# Fitting a minibinder to a methylesterase surface

How can a small protein grip a surface where greasy side chains lie among polar groups and exposed backbone? Covering nonpolar atoms releases water, but burying a polar group without a partner costs energy. That is the problem posed by this site on a protein-glutamate methylesterase from Campylobacterales.

Target sequence: MNQKLILIGTSTGGPGHLKKLLHDIILPQNTSIVIAQHMGKSYLPSFVSQFNEEINSQVVLLQKKEILKNKVYICEKNSVILPSKIITADICDQVTIFNPNVNILFSSATQICKYAQVLAILLTGIGDDGATAINELYKSGAQCIAESEETAIAFGMPKRAKELNPKLQSAPLNEIKIKLERFINE

Starting binder, 67 residues: PGRIGRYRVDVDVEQEGEIYVVDAILTRDDGKIFFVAFQPRADITDEELEELIERIIRKQIEWNENN

Each design makes one or two swaps in the running best and is compared with it. All structures and outcomes here are computed, and only experiments could confirm them.

## The sheet face and the helix end

What does I25F+W63T do to the starting binder? It underperforms in silico. The binder's I25 originally rests on the target's Y43, while W63, near the end of the helix, covers target G16, H17, K20 and I153 and hydrogen-bonds to H17. The variant has no reliable pose, and either swap could be responsible.

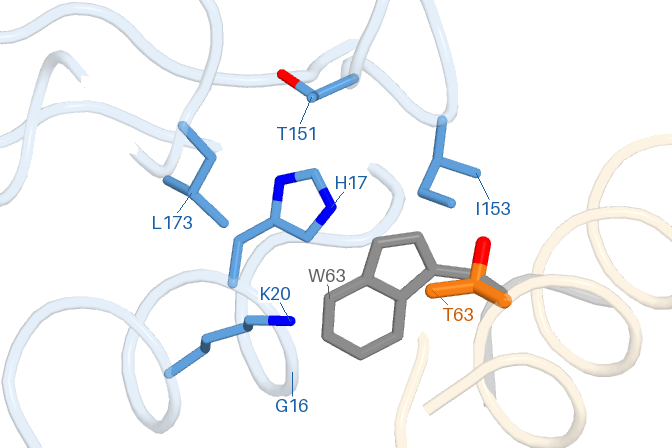
W63T, laid onto the earlier pose near H17, K20 and I153, with the old side chain gray, the new one orange and target residues blue. Each close-up shows one of several predicted models, with close polar atoms joined by dashes; the text goes by what most predictions agree on, which may be fewer bonds.

How does I25M+F35L fare? The pair is predicted to be harmful, and again the model cannot place the binder with confidence. On strand 4, the binder's F35 normally fits among target P15, M39, Y43, S46, F47 and Q50. Leucine may fill that space less well, though the methionine swap clouds the reading.

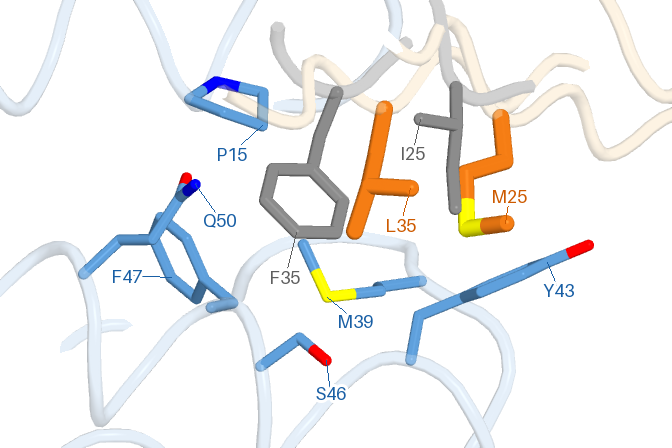
F35L and I25M beside target P15, Y43 and F47.

And F34W+W63F? This design outperforms the start by a wide margin in silico and becomes the running best. F63 gives up the hydrogen bond to target H17 but still lies against H17, K20 and I153. W34 grazes target G16, K19 and Q50, where F34 had no steady partner. These modest changes do not explain so large a gain or show which swap supplies it.

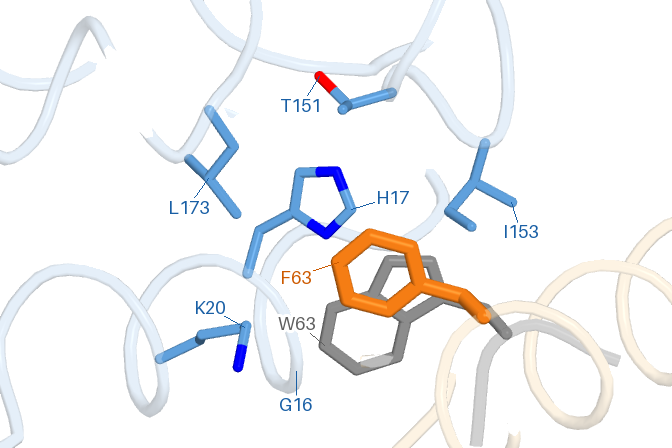
W63F beside target H17, K20 and I153.

What follows from A37N+F63V? Binding becomes much less likely, by the model, and no dependable pose emerges. A polar amide replaces the methyl touching target M39, and valine replaces the ring against H17, K20 and I153. Either could plausibly unsettle the fit.

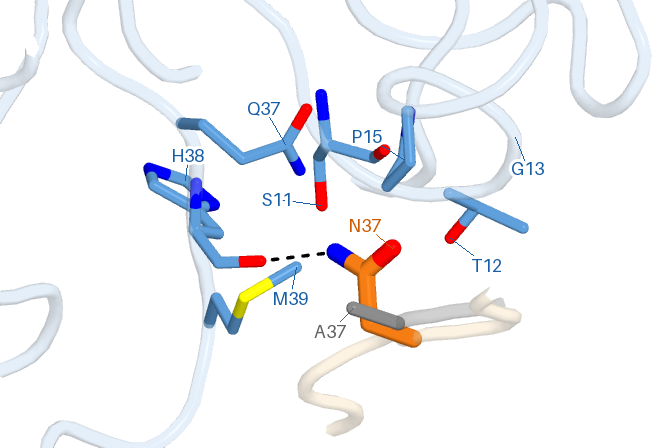
A37N near target T12, H38 and M39.

## Around the target's G40 and I153

What about A37E alone? It is predicted to be very harmful. Glutamate keeps alanine's contact with target M39 and adds a hydrogen bond to the G40 backbone. However, the binder's D23 loses its own bond to G40, and binder D12 and I25 leave target Y43. The newcomer seems to displace an existing arrangement.

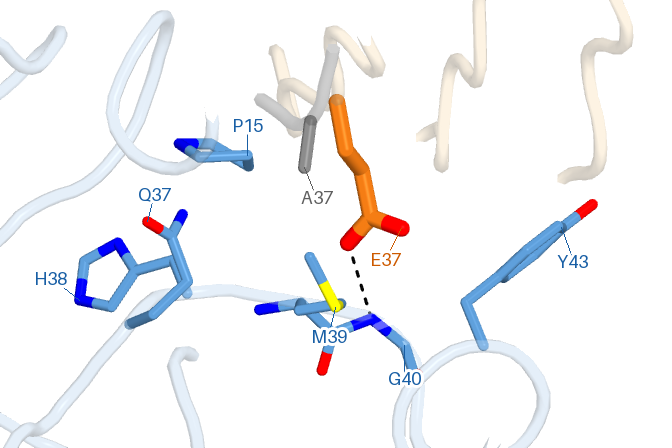
A37E beside target M39, G40 and Y43.

How does D23S, on strand 3, compare? It underperforms badly in silico, with no trustworthy pose. Aspartate both bonds to the target's G40 backbone and leans on Y43, and serine may be too short to do either.

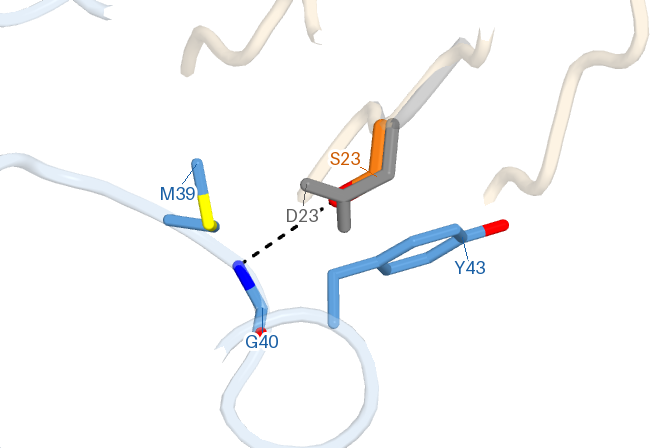
D23S near target M39, G40 and Y43.

What happens with Q60L+F63W in the helix? The design is far less likely to bind, by the model. L60 settles against target I153, which glutamine only brushed, and W63 recovers its bond to H17. Yet the pose shifts, separating binder D12 from target Y43 and binder I19 from target F98. The local gains may come at the expense of the wider fit.

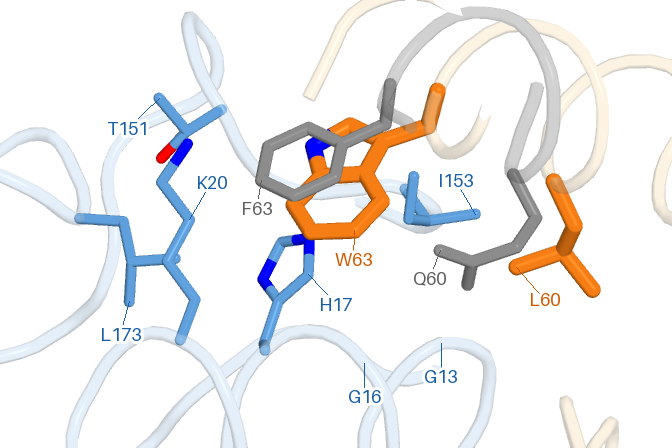
F63W and Q60L near target G13, H17, K20 and I153.

## Strand 4 and its neighbors

What is the effect of P40V? It is predicted to be helpful and is carried forward. Proline has no steady target contact, whereas valine reaches the target's I126. Next door, binder Q39 gains a hydrogen bond to the target's N99 backbone, although binder I25 leaves Y43. Valine suits a strand better than proline does, which may help alongside the new nonpolar contact.

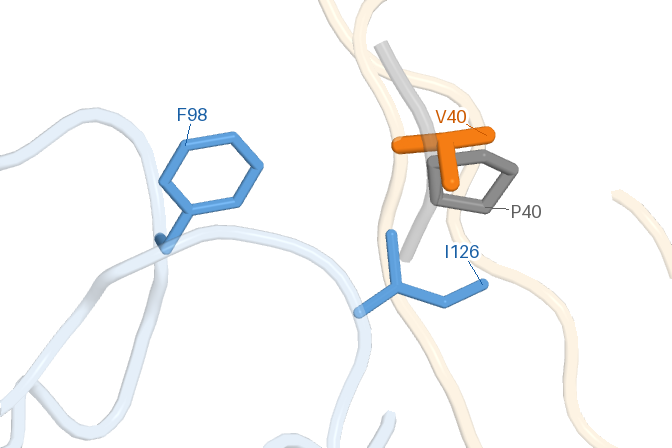
P40V beside target F98 and I126.

Where does D23W+F38V land? The pair is predicted to be harmless, with no real gain, so the running best stays. W23 loses the bond to target G40 but lies against M39 and Y43, while V38 only skims T12 and I126, which F38 covered. The G40 bond thus appears dispensable here, perhaps because the large ring compensates.

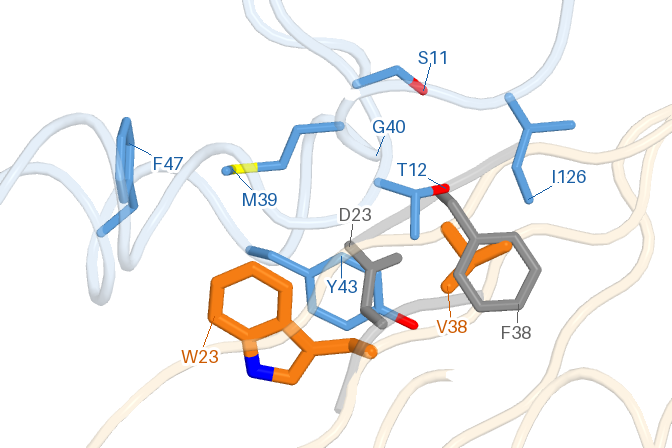
D23W and F38V near target T12, M39, Y43 and I126.

Does D23N+F63W change the picture? It performs about level in silico and is not kept. Asparagine preserves aspartate's contacts with target G40 and Y43, suggesting that the charge is optional. W63 covers the same patch as phenylalanine, plus target G16. Tryptophan can therefore be tolerated here, which casts some suspicion on Q60L in the earlier pair.

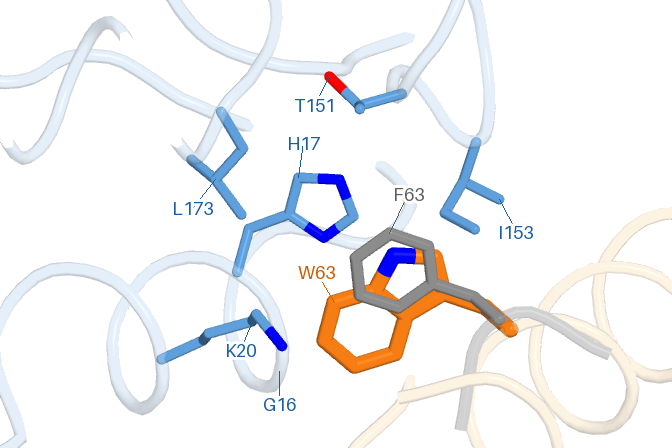
F63W beside target G16, H17, K20 and I153.

What comes of D23H+K59W? The model makes binding much less likely. H23 retains the contacts with target G40 and Y43 and adds M39. W59 still touches target I153 but loses lysine's hydrogen bond to its backbone, and binder V40 parts from target I126. The lost bond is a plausible cause, though neither swap is tested alone.

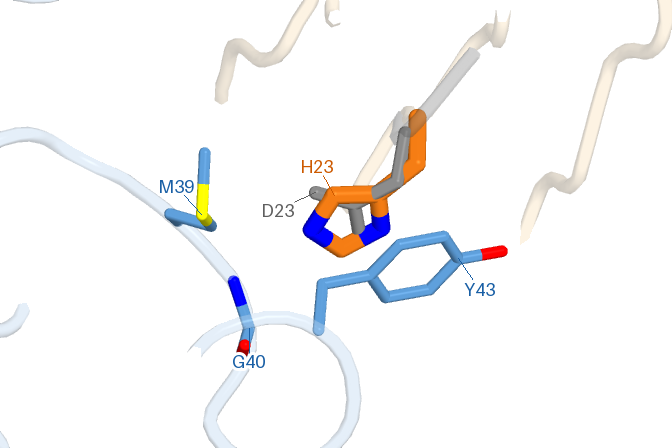
D23H beside target M39, G40 and Y43.

How does the binder take I33E+F35G? The combination is predicted to be severely harmful. Position 33 loses its backbone hydrogen bonds to target K19 and Q50, and glycine vacates the space among P15, M39, S46, F47 and Q50. Removing a ring from the strand probably costs both packing and rigidity, but the glutamate may share the blame.

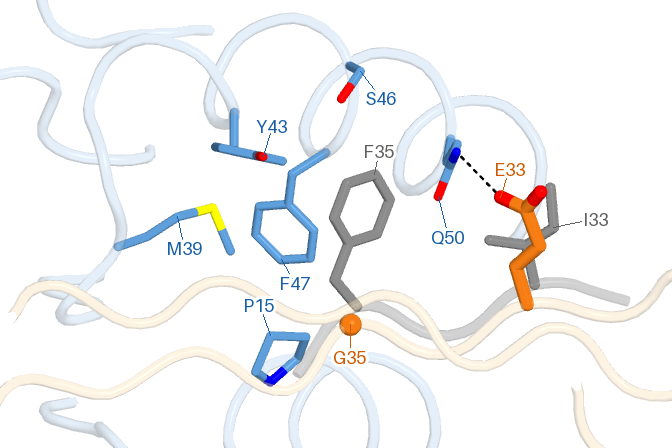
F35G and I33E near target P15, F47 and Q50.

And I33H by itself? It is predicted to be harmless but no improvement, so isoleucine stays. Histidine keeps the backbone bonds to target K19 and Q50 and adds packing and a further hydrogen bond with Q50. The backbone may matter more here than the side chain.

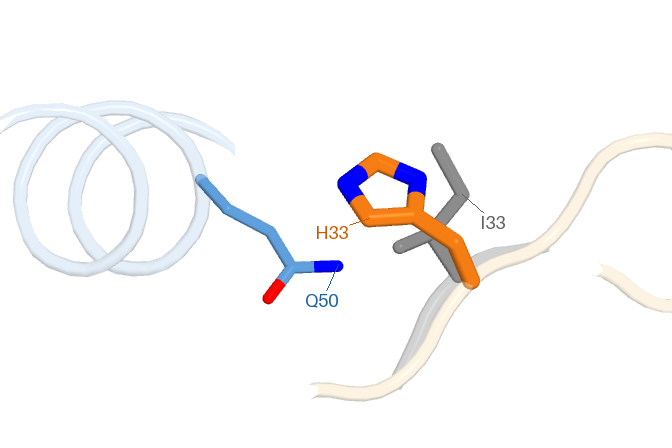
I33H beside target Q50.

## Along the target's loops and the P15 pocket

What does R41Y+Q60E bring? It outperforms the running best in silico and replaces it. On strand 4, tyrosine lies against target I97 and F98, which arginine scarcely reached. In the helix, glutamate hydrogen-bonds to the target's G13 backbone, which glutamine merely approached. A ring suits nonpolar neighbors and a carboxylate suits an exposed backbone NH, but the credit cannot be divided.

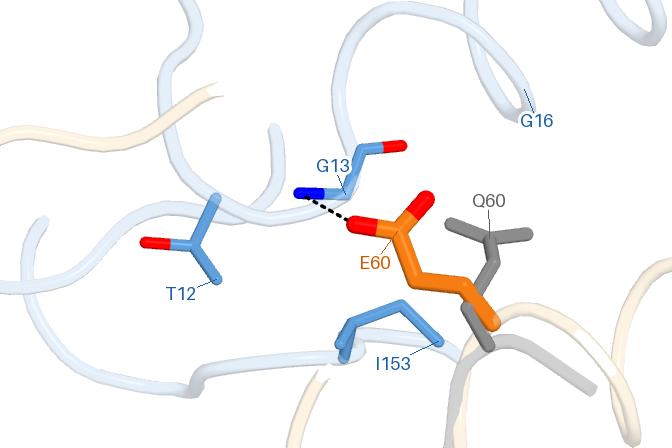
Q60E near target T12, G13 and G16.

How does I25D+Q39L perform? It falls far short in silico. D25 abandons isoleucine's contact with target Y43. L39 keeps target H38 and F98 and adds M39, but cannot make glutamine's bond to the N99 backbone. Binder D23 also loses its bond to target G40. Both swaps reverse a side chain's polarity, and either may be mismatched.

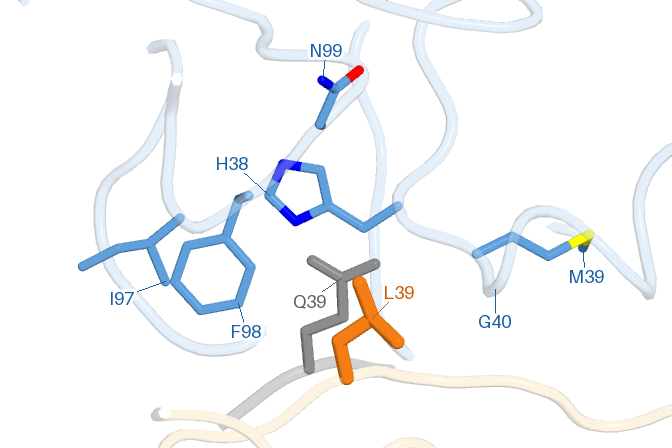
Q39L beside target H38, M39, F98 and N99.

Does I56V make a difference? Binding is about as likely as before, by the model, and the swap is dropped. Both side chains touch the target's T12 from the helix, so isoleucine's extra carbon seems to add little.

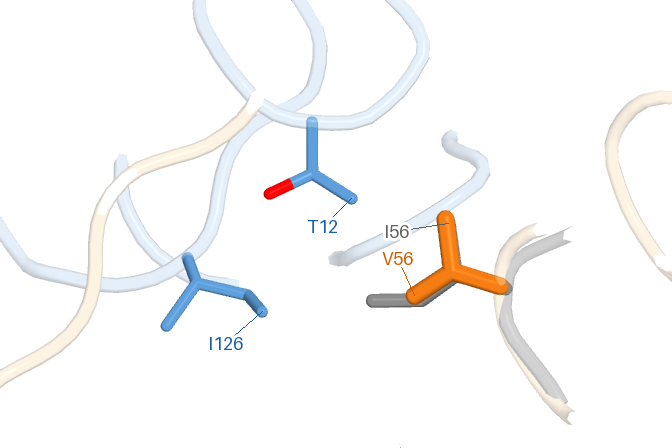
I56V near target T12 and I126.

What about F35K? This swap is predicted to be strongly harmful. Lysine hydrogen-bonds to target S46 and still touches F47, but loses the ring's contacts with P15 and Q50. A flexible, charged chain probably makes a poor filling for this partly nonpolar pocket.

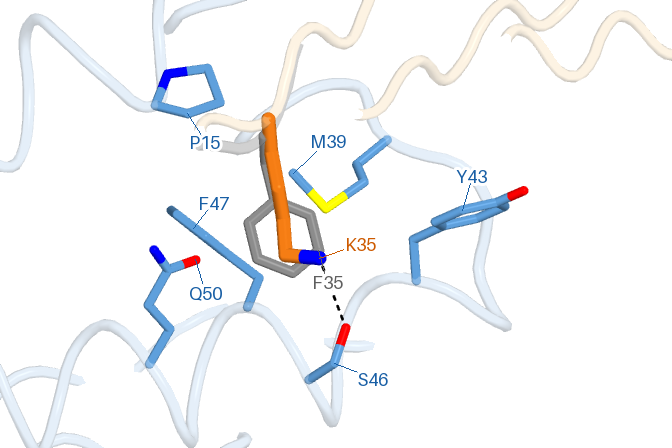
F35K among target P15, S46, F47 and Q50.

How does F38E turn out? It underperforms in silico. Glutamate keeps phenylalanine's contact with target T12 and adds a hydrogen bond, but binder V40 loses target I126. Since valine is tolerated here in an earlier pair, the trouble may be charge beside a nonpolar patch more than the missing ring.

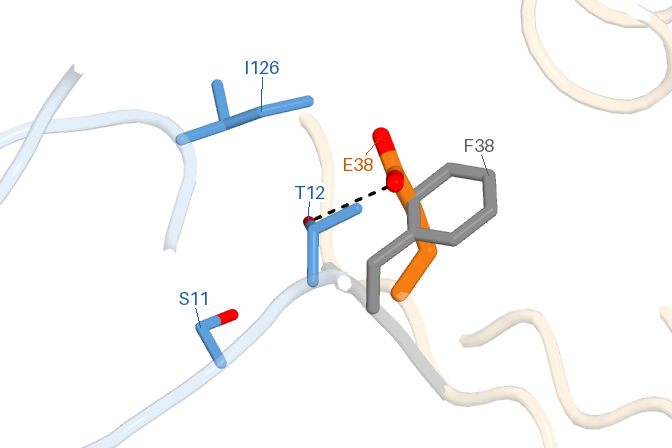
F38E near target S11, T12 and I126.

## What the target wants

The best design overall carries F34W+W63F, P40V and R41Y+Q60E. It has a confidently modelled interface and far outperforms the start in silico.

Final sequence: PGRIGRYRVDVDVEQEGEIYVVDAILTRDDGKIWFVAFQVYADITDEELEELIERIIRKEIEFNENN

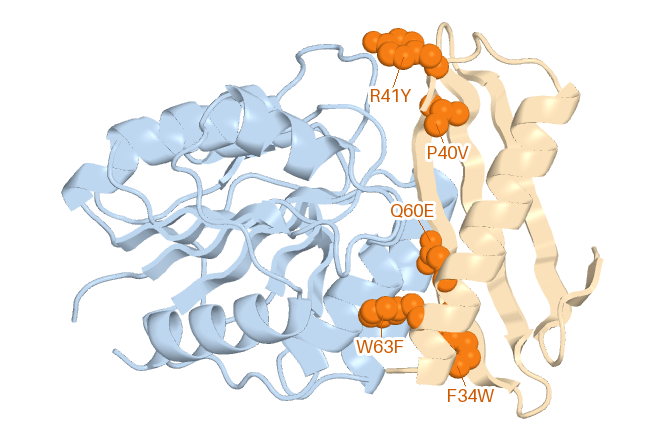
The final complex, with the target pale blue, the binder pale orange and side chains that differ from the start as orange spheres.

The predictions favor a largely nonpolar strand 4: phenylalanine at binder position 35 against target P15 and F47, a small alanine at 37 against M39, a nonpolar residue at 38 over T12, and valine at 40 on I126. Tyrosine at 41 and an aromatic ring at 63, against target H17, K20 and I153, extend the interface, although these, like W34, are tested only in pairs.

Polar side chains in the best design reach the target's backbone: binder D23 to G40, Q39 to N99, K59 to I153 and E60 to G13. Position 23 appears to need enough reach to touch target Y43, with asparagine or tryptophan tolerated in paired swaps. Binder positions 33 and 56 allow some variation.

The predictions argue against serine at 23, lysine at 35 and glutamate at 37 or 38. Those last three swaps each add a hydrogen bond yet lower the predicted chance of binding, so a new bond is worth judging by the packing it disturbs.